Walk-through of an antibody Fv against a cupin domain-containing protein

The surface covered here belongs to a cupin domain-containing protein from Chloroflexota, and it is built mostly from strands, with loops alongside. It is chemically mixed. Methionine, valine and alanine offer greasy contacts, a run of aspartates brings negative charge, and the loops add an arginine and a glutamate. The binder is an antibody Fv, a heavy and a light variable domain. Everything below, shapes and outcomes alike, comes from computer predictions judged at the interface, not from measurements.

Target: MDKTYPDPAPIVEAAAVAWSEHPRFRDIGMKSLLAADANPLAGVNIVRVPPTGVIGRHLHIKEIETVYVLSGQTMLTLGDSDYDFNVGQIVAIPAGLEHALVNTGSETVELLCIFTPPLS
Starting design, heavy chain then light chain: VH: QVQLVQSGAEVKKPGSSVKVSCKASGGTKGGYVASWVRQAPGQGLEWMGGIISSVGRTNYAQKFQGRVTITADESTSTAYMELSSLRSEDTAVYYCARRQTIKPVGGGPVSKSPRIWGQGTTVTVSS VL: QSALTQPASVSASPGQSITISCTGTSSGDLGYREVSWYQQHPGKAPKLLIFDNSKRPSGVSHRFSGSKSGNTASLTISGLQAEDEADYYCASRLDILERVFGTGTKVTVL

Co-folded model of the target and the binder:
Amino acid sequence: MDKTYPDPAPIVEAAAVAWSEHPRFRDIGMKSLLAADANPLAGVNIVRVPPTGVIGRHLHIKEIETVYVLSGQTMLTLGDSDYDFNVGQIVAIPAGLEHALVNTGSETVELLCIFTPPLS
Amino acid sequence: QVQLVQSGAEVKKPGSSVKVSCKASGGTKGGYVASWVRQAPGQGLEWMGGIISSVGRTNYAQKFQGRVTITADESTSTAYMELSSLRSEDTAVYYCARRQTIKPVGGGPVSKSPRIWGQGTTVTVSS
Amino acid sequence: QSALTQPASVSASPGQSITISCTGTSSGDLGYREVSWYQQHPGKAPKLLIFDNSKRPSGVSHRFSGSKSGNTASLTISGLQAEDEADYYCASRLDILERVFGTGTKVTVL
Repeated sequence: MDKTYPDPAPIVEAAAVAWSEHPRFRDIGMKSLLAADANPLAGVNIVRVPPTGVIGRHLHIKEIETVYVLSGQTMLTLGDSDYDFNVGQIVAIPAGLEHALVNTGSETVELLCIFTPPLS
Repeated sequence: QVQLVQSGAEVKKPGSSVKVSCKASGGTKGGYVASWVRQAPGQGLEWMGGIISSVGRTNYAQKFQGRVTITADESTSTAYMELSSLRSEDTAVYYCARRQTIKPVGGGPVSKSPRIWGQGTTVTVSS
Repeated sequence: QSALTQPASVSASPGQSITISCTGTSSGDLGYREVSWYQQHPGKAPKLLIFDNSKRPSGVSHRFSGSKSGNTASLTISGLQAEDEADYYCASRLDILERVFGTGTKVTVL
């Protein structure tokens, strides 16, 4: 029998993954759930933003960033527009579009962030 | 239909403070981003600082850091700017401008929120 | 030094077209940022003419058009009329709250 499947990547329990400091934003936590070695087409992170926390204005030149709000309330800035962006909402942020996010609630915000392609 | 109405003109002595209000009429509710911009006679527009109304987060131009305080009262839809230690070069028209936060509705498309300006408040600083 | 530089003045006769430039400086690079343009008549608050580089709000004449290429944005006024005599400012957003205005251009209709 020469028909085989690659060994599946391990199932990741997000709760067991340790928080690290976000490499780009002060006081922002990040968990890398799936990196390029597990999925070469998409990177998957959870990001946490404490109350009063800010992800400052930035862009990604070649990556589309899809963001789903797992918990909390935010103001998401896309270009020159500001949006209420709260738990259960999702957006695909085009490559090249400057964006920022502010925790506008009293609880920690958690975001599921998917990058296509993965961040380098 | 939303209008920003600012408090009236003020004449101040050097060393004093001024507090200018900016109220949205027309019953707007929800969060907004407000900016304060001034214009000295014959001069251009100068950004002083801004605020996110829902959380009170501010940022000030370096030139005014330590002299300016911006606050917002979301329940009355009113923002305030206070400038202390006034000098003659603070004589200017002070404008507020704001942009409402867009609320996604049922997953449908949302209208862009226009940036709107108050009528301006003249502050004259003289001895 | 202002972060966005404009010519101090521009003049032309009625019916002509003018273009006002807005160029980023070391303290205010335009890069990927959206540019807005404002018109201000004496004693009045600024009025938005152009947002997102080239879009007109409802009620603004098609005689006003905007564009942006690299570090330079441009406002063009075609078919110049007497009421176009005003000051014009470009503006951009640097971060969540930070805003920057150009140095301003006085347009004179001859």

Residues are numbered sequentially along each chain, not by an antibody scheme. In the starting model, heavy V33 and I52 pack on the target's M75, and I52 also reaches V102. Heavy V55 packs on T104. In the third heavy loop, T101 and I102 lie along D82, Y83 and D84, while R99 pairs with D80. On the light side, R93 forms salt bridges with D80 and D82, R33 pairs with E98, E34 pairs with the target's R57, and I96 packs on A100 and V102. Each trial changes the best design so far, called the incumbent.

Trial 1. The change is light D95Y, in the third light loop, and by the score it is level with the incumbent, which stays. The D95 side chain hydrogen-bonds to the backbone of the target's R57; Y95 only grazes that residue. Heavy P104 also loses its packing on D84, and light R93 loses a hydrogen bond to the backbone of D80. The hydrogen bond from D95 probably contributes little here.

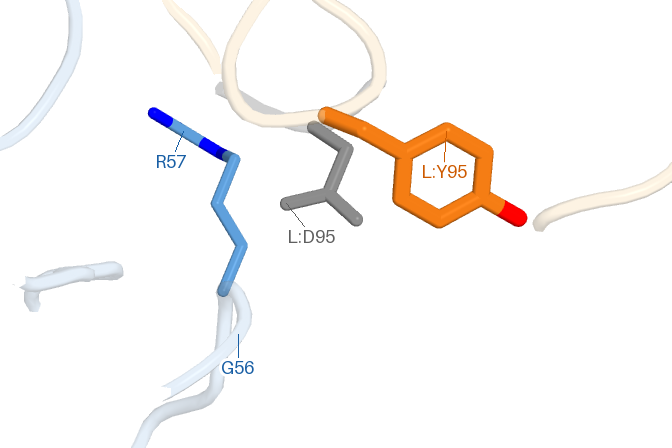
Light D95Y, with the old side chain in gray, the new one in orange, and the target's G56 and R57 in blue. These views use one predicted model apiece and draw its polar contacts as dashes; the text counts only contacts that most of the models share.

Trial 2. Three changes come together: heavy R57M, heavy R99K and light E34V. The set is superior by the score and becomes the incumbent. Heavy R57 packs on V54 and bonds to the backbone of T52; M57 packs on T52, V54 and V102. Heavy K99 gives up the salt bridge with D80 but keeps a hydrogen bond to its backbone and adds one to S81. Light V34 loses E34's salt bridge with the target's R57 and still packs on G79. Uncharged M57 plausibly suits the valines better than arginine does, but the trial cannot divide the credit.

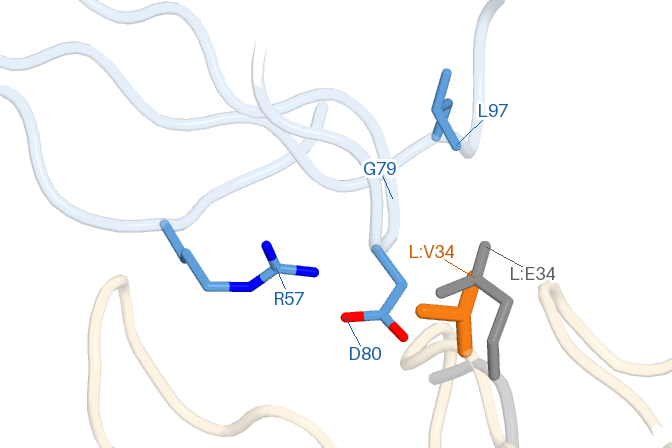
Light E34V beside the target's R57, G79, D80 and L97.

Trial 3. Heavy P104I and light D52S are made together, and the pair is superior by the score, so it is carried forward. Heavy P104 packs on D84, whereas I104 makes only slight contact with Q89. Light D52 bonds through its side chain to the backbone of D80; S52 hydrogen-bonds to D80 through its own backbone as well as its side chain. Elsewhere, light R93 and R99 lose salt bridges with D80, and I96 loses V102. One possible reason for the gain is that S52 removes a negative charge from beside the negative D80, though P104I may matter as much.

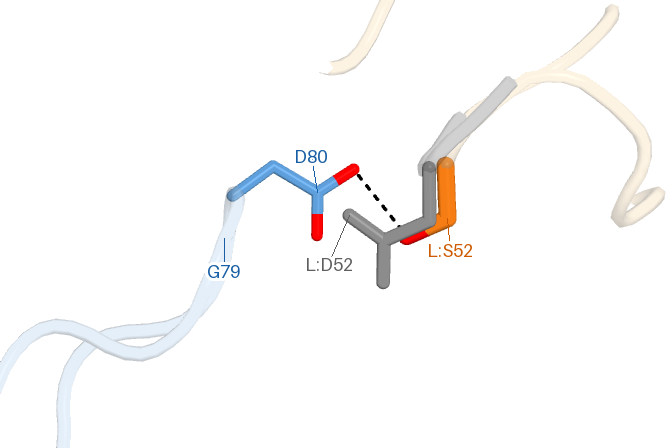
Light D52S beside the target's G79 and D80.

Trial 4. The changes are heavy I104P, heavy G106L and light R33A. Together they are far inferior by the score, and the incumbent stays. Heavy P104 packs on D84 again, while position 106 has no lasting contact with either residue. Light R33 packs on E98 and forms a salt bridge with it, close to the like-charged R57 of the target; A33 merely brushes E98. Light I96 regains V102, but R93 loses a bond to the backbone of G79. These contacts do not show which change does the damage, or why it is so large.

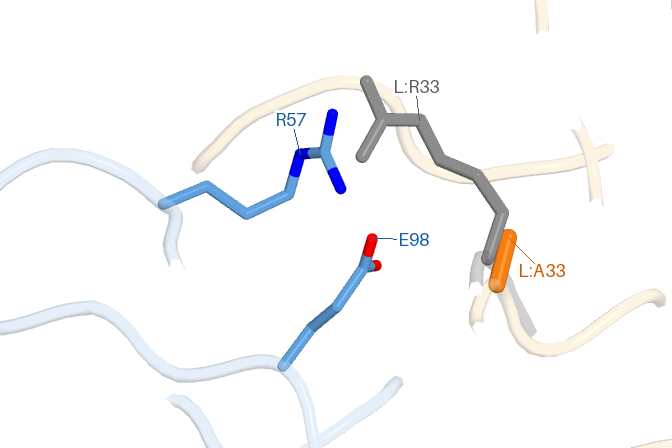
Light R33A beside the target's R57 and E98.

Trial 5. The single change is heavy G31N, in the first heavy loop. It is superior by the score and becomes the incumbent. G31 has no lasting contact with the target, while N31 lightly touches M75, D84 and T104. Heavy I104 also gains a hydrogen bond from its backbone to Q89, although heavy K99 and light R93 each lose one to the target's backbone. A likely reason is that asparagine supplies a polar side chain where glycine has none.

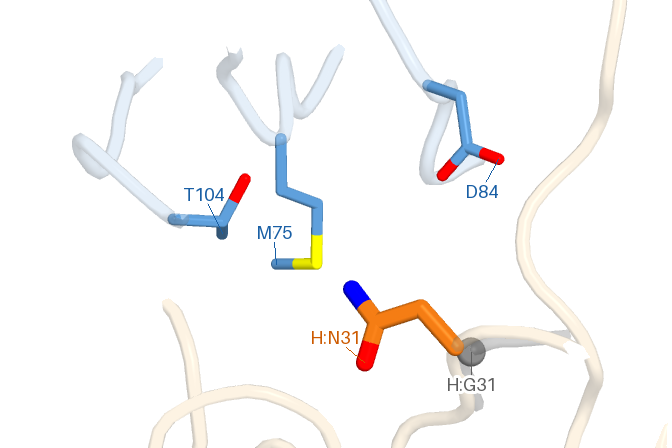
Heavy G31N beside the target's M75, D84 and T104.

Trial 6. Heavy S54L, in the second heavy loop, leaves the score about where it was, and the incumbent stays. S54 touches T104 only lightly, and so does L54. The larger, greasier side chain finds no new partner, which probably explains why little changes.

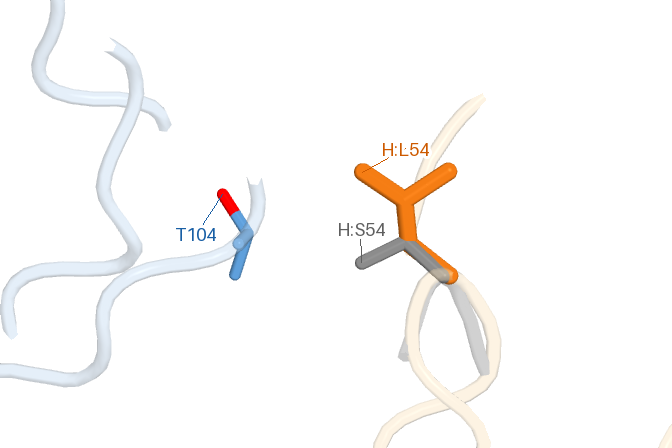
Heavy S54L beside the target's T104.

Trial 7. Heavy V33I, in the first heavy loop, is neither superior nor inferior by the score, so the incumbent is kept. V33 packs on M75; I33 keeps that contact and adds D82. Heavy K99 gains a salt bridge with D82 and a hydrogen bond to the backbone of D80, and light R33 no longer lies close to the target's R57. The added contacts bring no predicted gain, perhaps because valine already fills the greasy contact with M75.

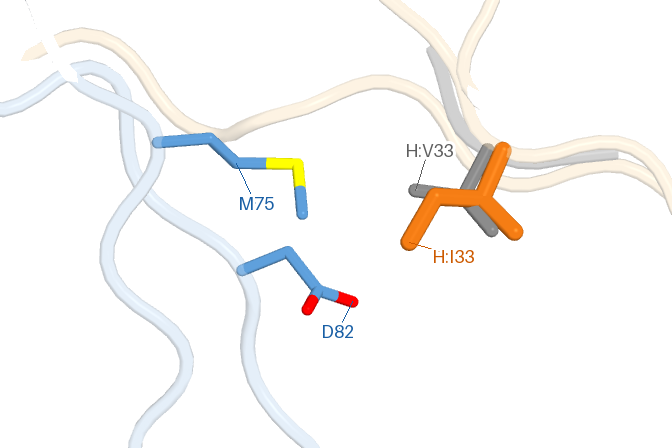
Heavy V33I beside the target's M75 and D82.

Trial 8. Heavy R115G, late in the third heavy loop, scores about the same as the incumbent, which stays. R115 forms a salt bridge with D80, and G115 has no lasting contact at all. Heavy I104 loses its backbone hydrogen bond to Q89 too. The salt bridge therefore seems to add little in this setting, even though the charges are well matched.

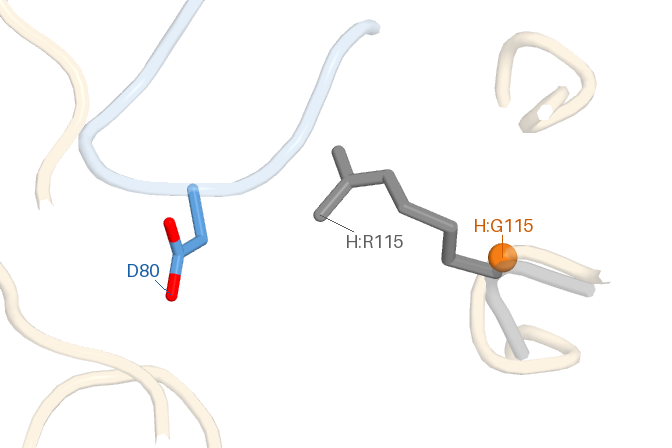
Heavy R115G beside the target's D80.

Trial 9. Heavy V33A is inferior by the score, and the incumbent stays. The packing of V33 on M75 disappears, and A33 only skims D82. Heavy K103 also loses its packing on D84. Two new hydrogen bonds to the target's backbone, from heavy K99 to D80 and from light R93 to G79, do not make up for this. Alanine is probably too small to fill the space beside M75.

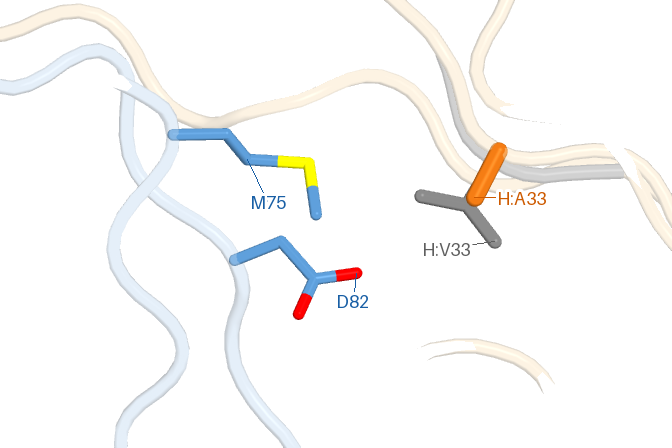
Heavy V33A beside the target's M75 and D82.

Trial 10. Three light-chain changes, S52L, R93T and D95Q, are made together. They are expected to hurt binding badly, being far inferior by the score, and the incumbent stays. L52 packs on G79, where S52 lightly touches D80. R93 holds a salt bridge with D82; T93 instead packs on the target's R57 and hydrogen-bonds to D80. At position 95, both residues only graze R57. Losing a positive charge among the aspartates is the likeliest cause, but the set does not isolate it.

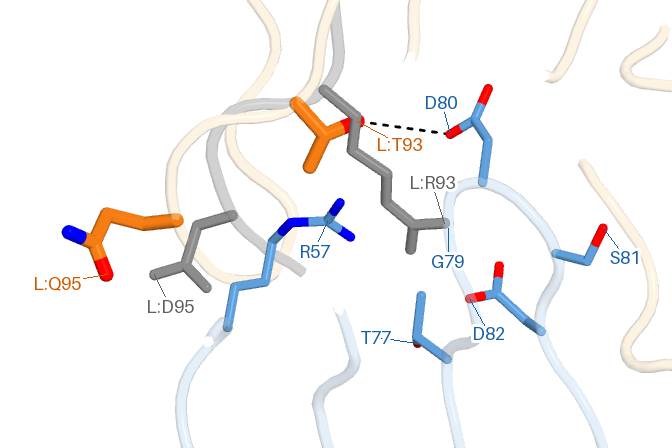
Light R93T and D95Q beside the target's R57, T77, G79, D80, S81 and D82.

Trial 11. Light R33N, in the first light loop, makes no real difference by the score, and the incumbent stays. R33 packs on E98 and forms a salt bridge with it, while sitting near the target's like-charged R57. N33 gives up E98 and hydrogen-bonds to R57 instead. Light R93 gains hydrogen bonds to the backbones of G79 and D80. Perhaps losing the salt bridge is balanced by removing a positive charge from beside R57.

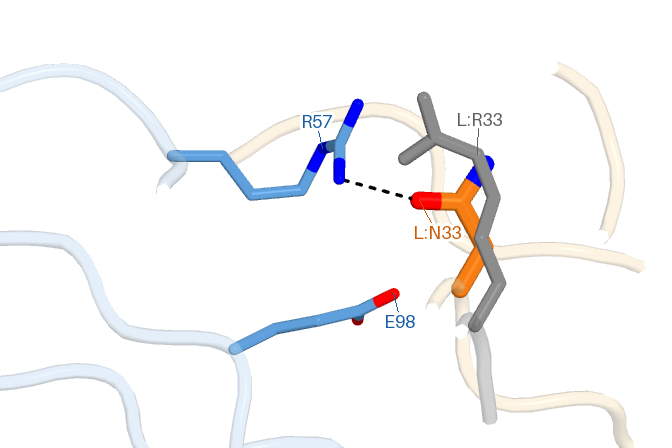
Light R33N beside the target's R57 and E98.

Trial 12. Heavy T101I, heavy I104P and light S52D are made together. The set is inferior by the score, and the incumbent stays. T101 packs on M75, D82 and Y83 and hydrogen-bonds to D84; I101 packs on all four but cannot make that bond with its side chain. P104 packs on D84 and loses I104's backbone bond to Q89. Light D52, like S52, lightly touches D80, while light R93 and R99 both gain salt bridges with D80. Swapping a polar partner of D84 for a greasy one may contribute, but the three effects cannot be separated.

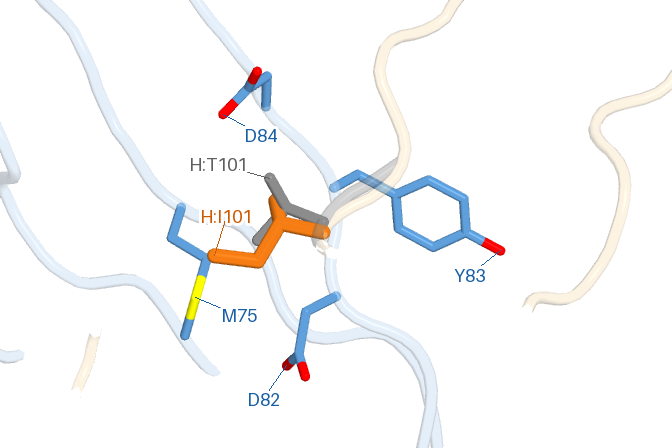
Heavy T101I beside the target's M75, D82, Y83 and D84.

Trial 13. Light R33K is on a par with the incumbent by the score, and the incumbent stays. K33 keeps both the packing on E98 and the salt bridge with it, and light Y32 gains packing on G96. Since lysine carries the same positive charge as arginine, a similar result is reasonable.

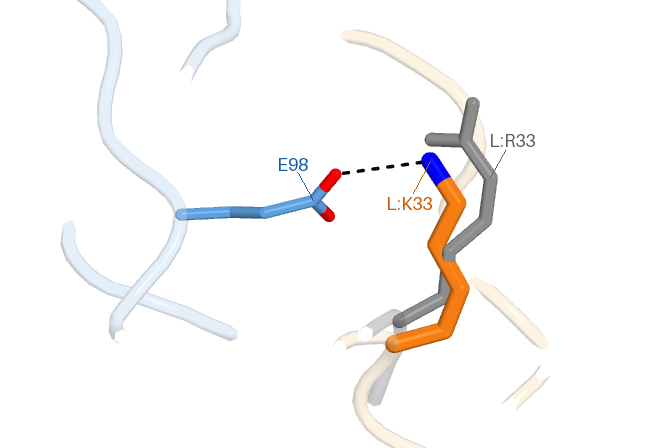
Light R33K beside the target's E98.

Trial 14. Heavy S54N gives essentially the same score, so the incumbent stays. N54 touches T104 as lightly as S54 does. One small polar residue replaces another at a spot with little contact, which probably accounts for the flat result.

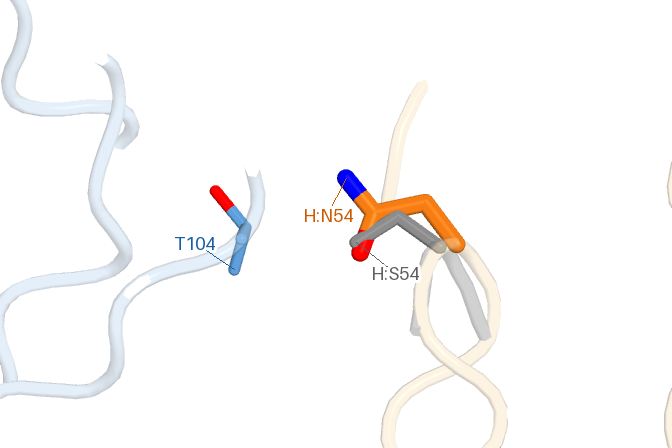
Heavy S54N beside the target's T104.

Trial 15. Heavy V55L and light L94K are made together. The pair is inferior by the score, and the incumbent stays. V55 packs on T104, whereas the larger L55 packs on T52 instead. Light L94 and K94 both only graze the target's R57, and light R93 gains a salt bridge with D80. Losing the contact with T104 may be what hurts, but L94K could also share the blame.

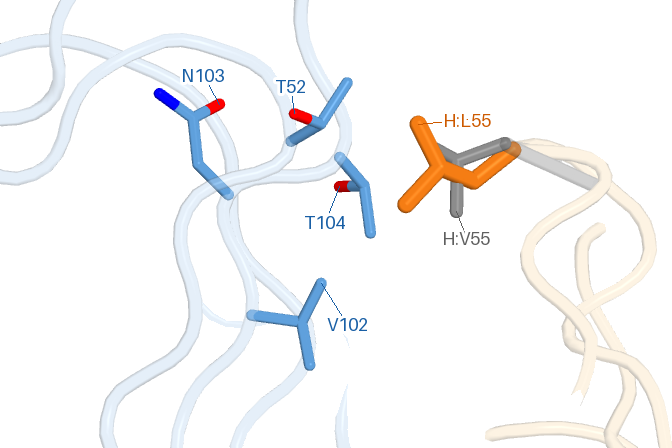
Heavy V55L beside the target's T52, V102, N103 and T104.

Trial 16. Heavy V33L is about equal to the incumbent by the score, and the incumbent stays. L33 still packs on M75 and also reaches D82. Heavy K99 gains a salt bridge with D82 and a hydrogen bond to the backbone of D80, while heavy I52 loses V102. Leucine is probably large and greasy enough to keep the contact with M75 that matters here.

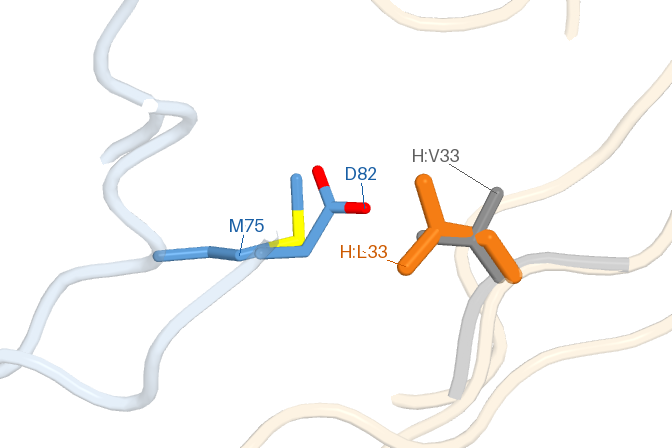
Heavy V33L beside the target's M75 and D82.

The overall best is the design from trial 5. It carries heavy G31N, R57M, R99K and P104I with light E34V and D52S, and it is predicted to be far superior to the start.

Final design, heavy chain then light chain: VH: QVQLVQSGAEVKKPGSSVKVSCKASGGTKGNYVASWVRQAPGQGLEWMGGIISSVGMTNYAQKFQGRVTITADESTSTAYMELSSLRSEDTAVYYCARKQTIKIVGGGPVSKSPRIWGQGTTVTVSS VL: QSALTQPASVSASPGQSITISCTGTSSGDLGYRVVSWYQQHPGKAPKLLIFSNSKRPSGVSHRFSGSKSGNTASLTISGLQAEDEADYYCASRLDILERVFGTGTKVTVL

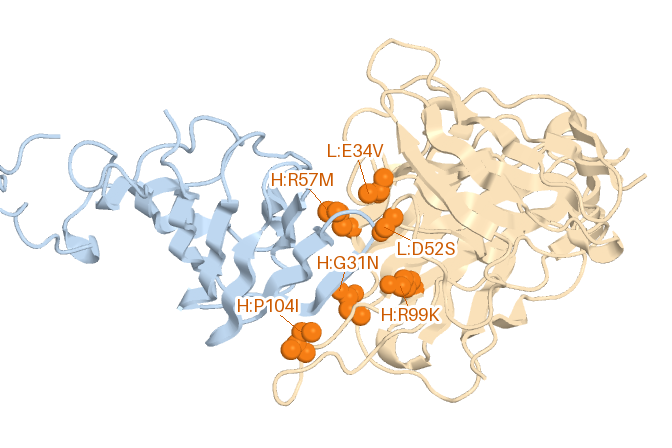
The whole final complex, with the target in pale blue, the binder in pale orange, and the side chains that differ from the start as orange spheres.

What this target wants from a binder, as far as the predictions favor anything, is a greasy heavy-chain contact beside a positively charged light-chain one. At heavy 33, valine, isoleucine and leucine all serve against M75, while alanine is too small. Heavy 57 appears to suit methionine, packed on V54 and V102, though that change came with two others. Heavy V55 on T104 is best kept, with the same caution. Heavy I52 and light I96 also pack on the greasy patch, but neither was varied.

The aspartates call for positive or polar partners. Light R93 looks worth keeping, since the set that removed it fell far. Heavy T101 seems a sound choice beside D84, and heavy K103 pairs with the same residue. Not every charge pair pays, however: heavy R115 can go at no predicted cost, and light 33 accepts arginine, lysine or asparagine. Asparagine at heavy 31 is favored over glycine, and this is the clearest single gain.

Some things are better avoided. Proline at heavy 104 sits in the poorer design each time it is compared with isoleucine, and aspartate at light 52 does so each time it is compared with serine, but always alongside other changes. Heavy 54 tolerates serine, leucine and asparagine alike, so effort is better spent elsewhere.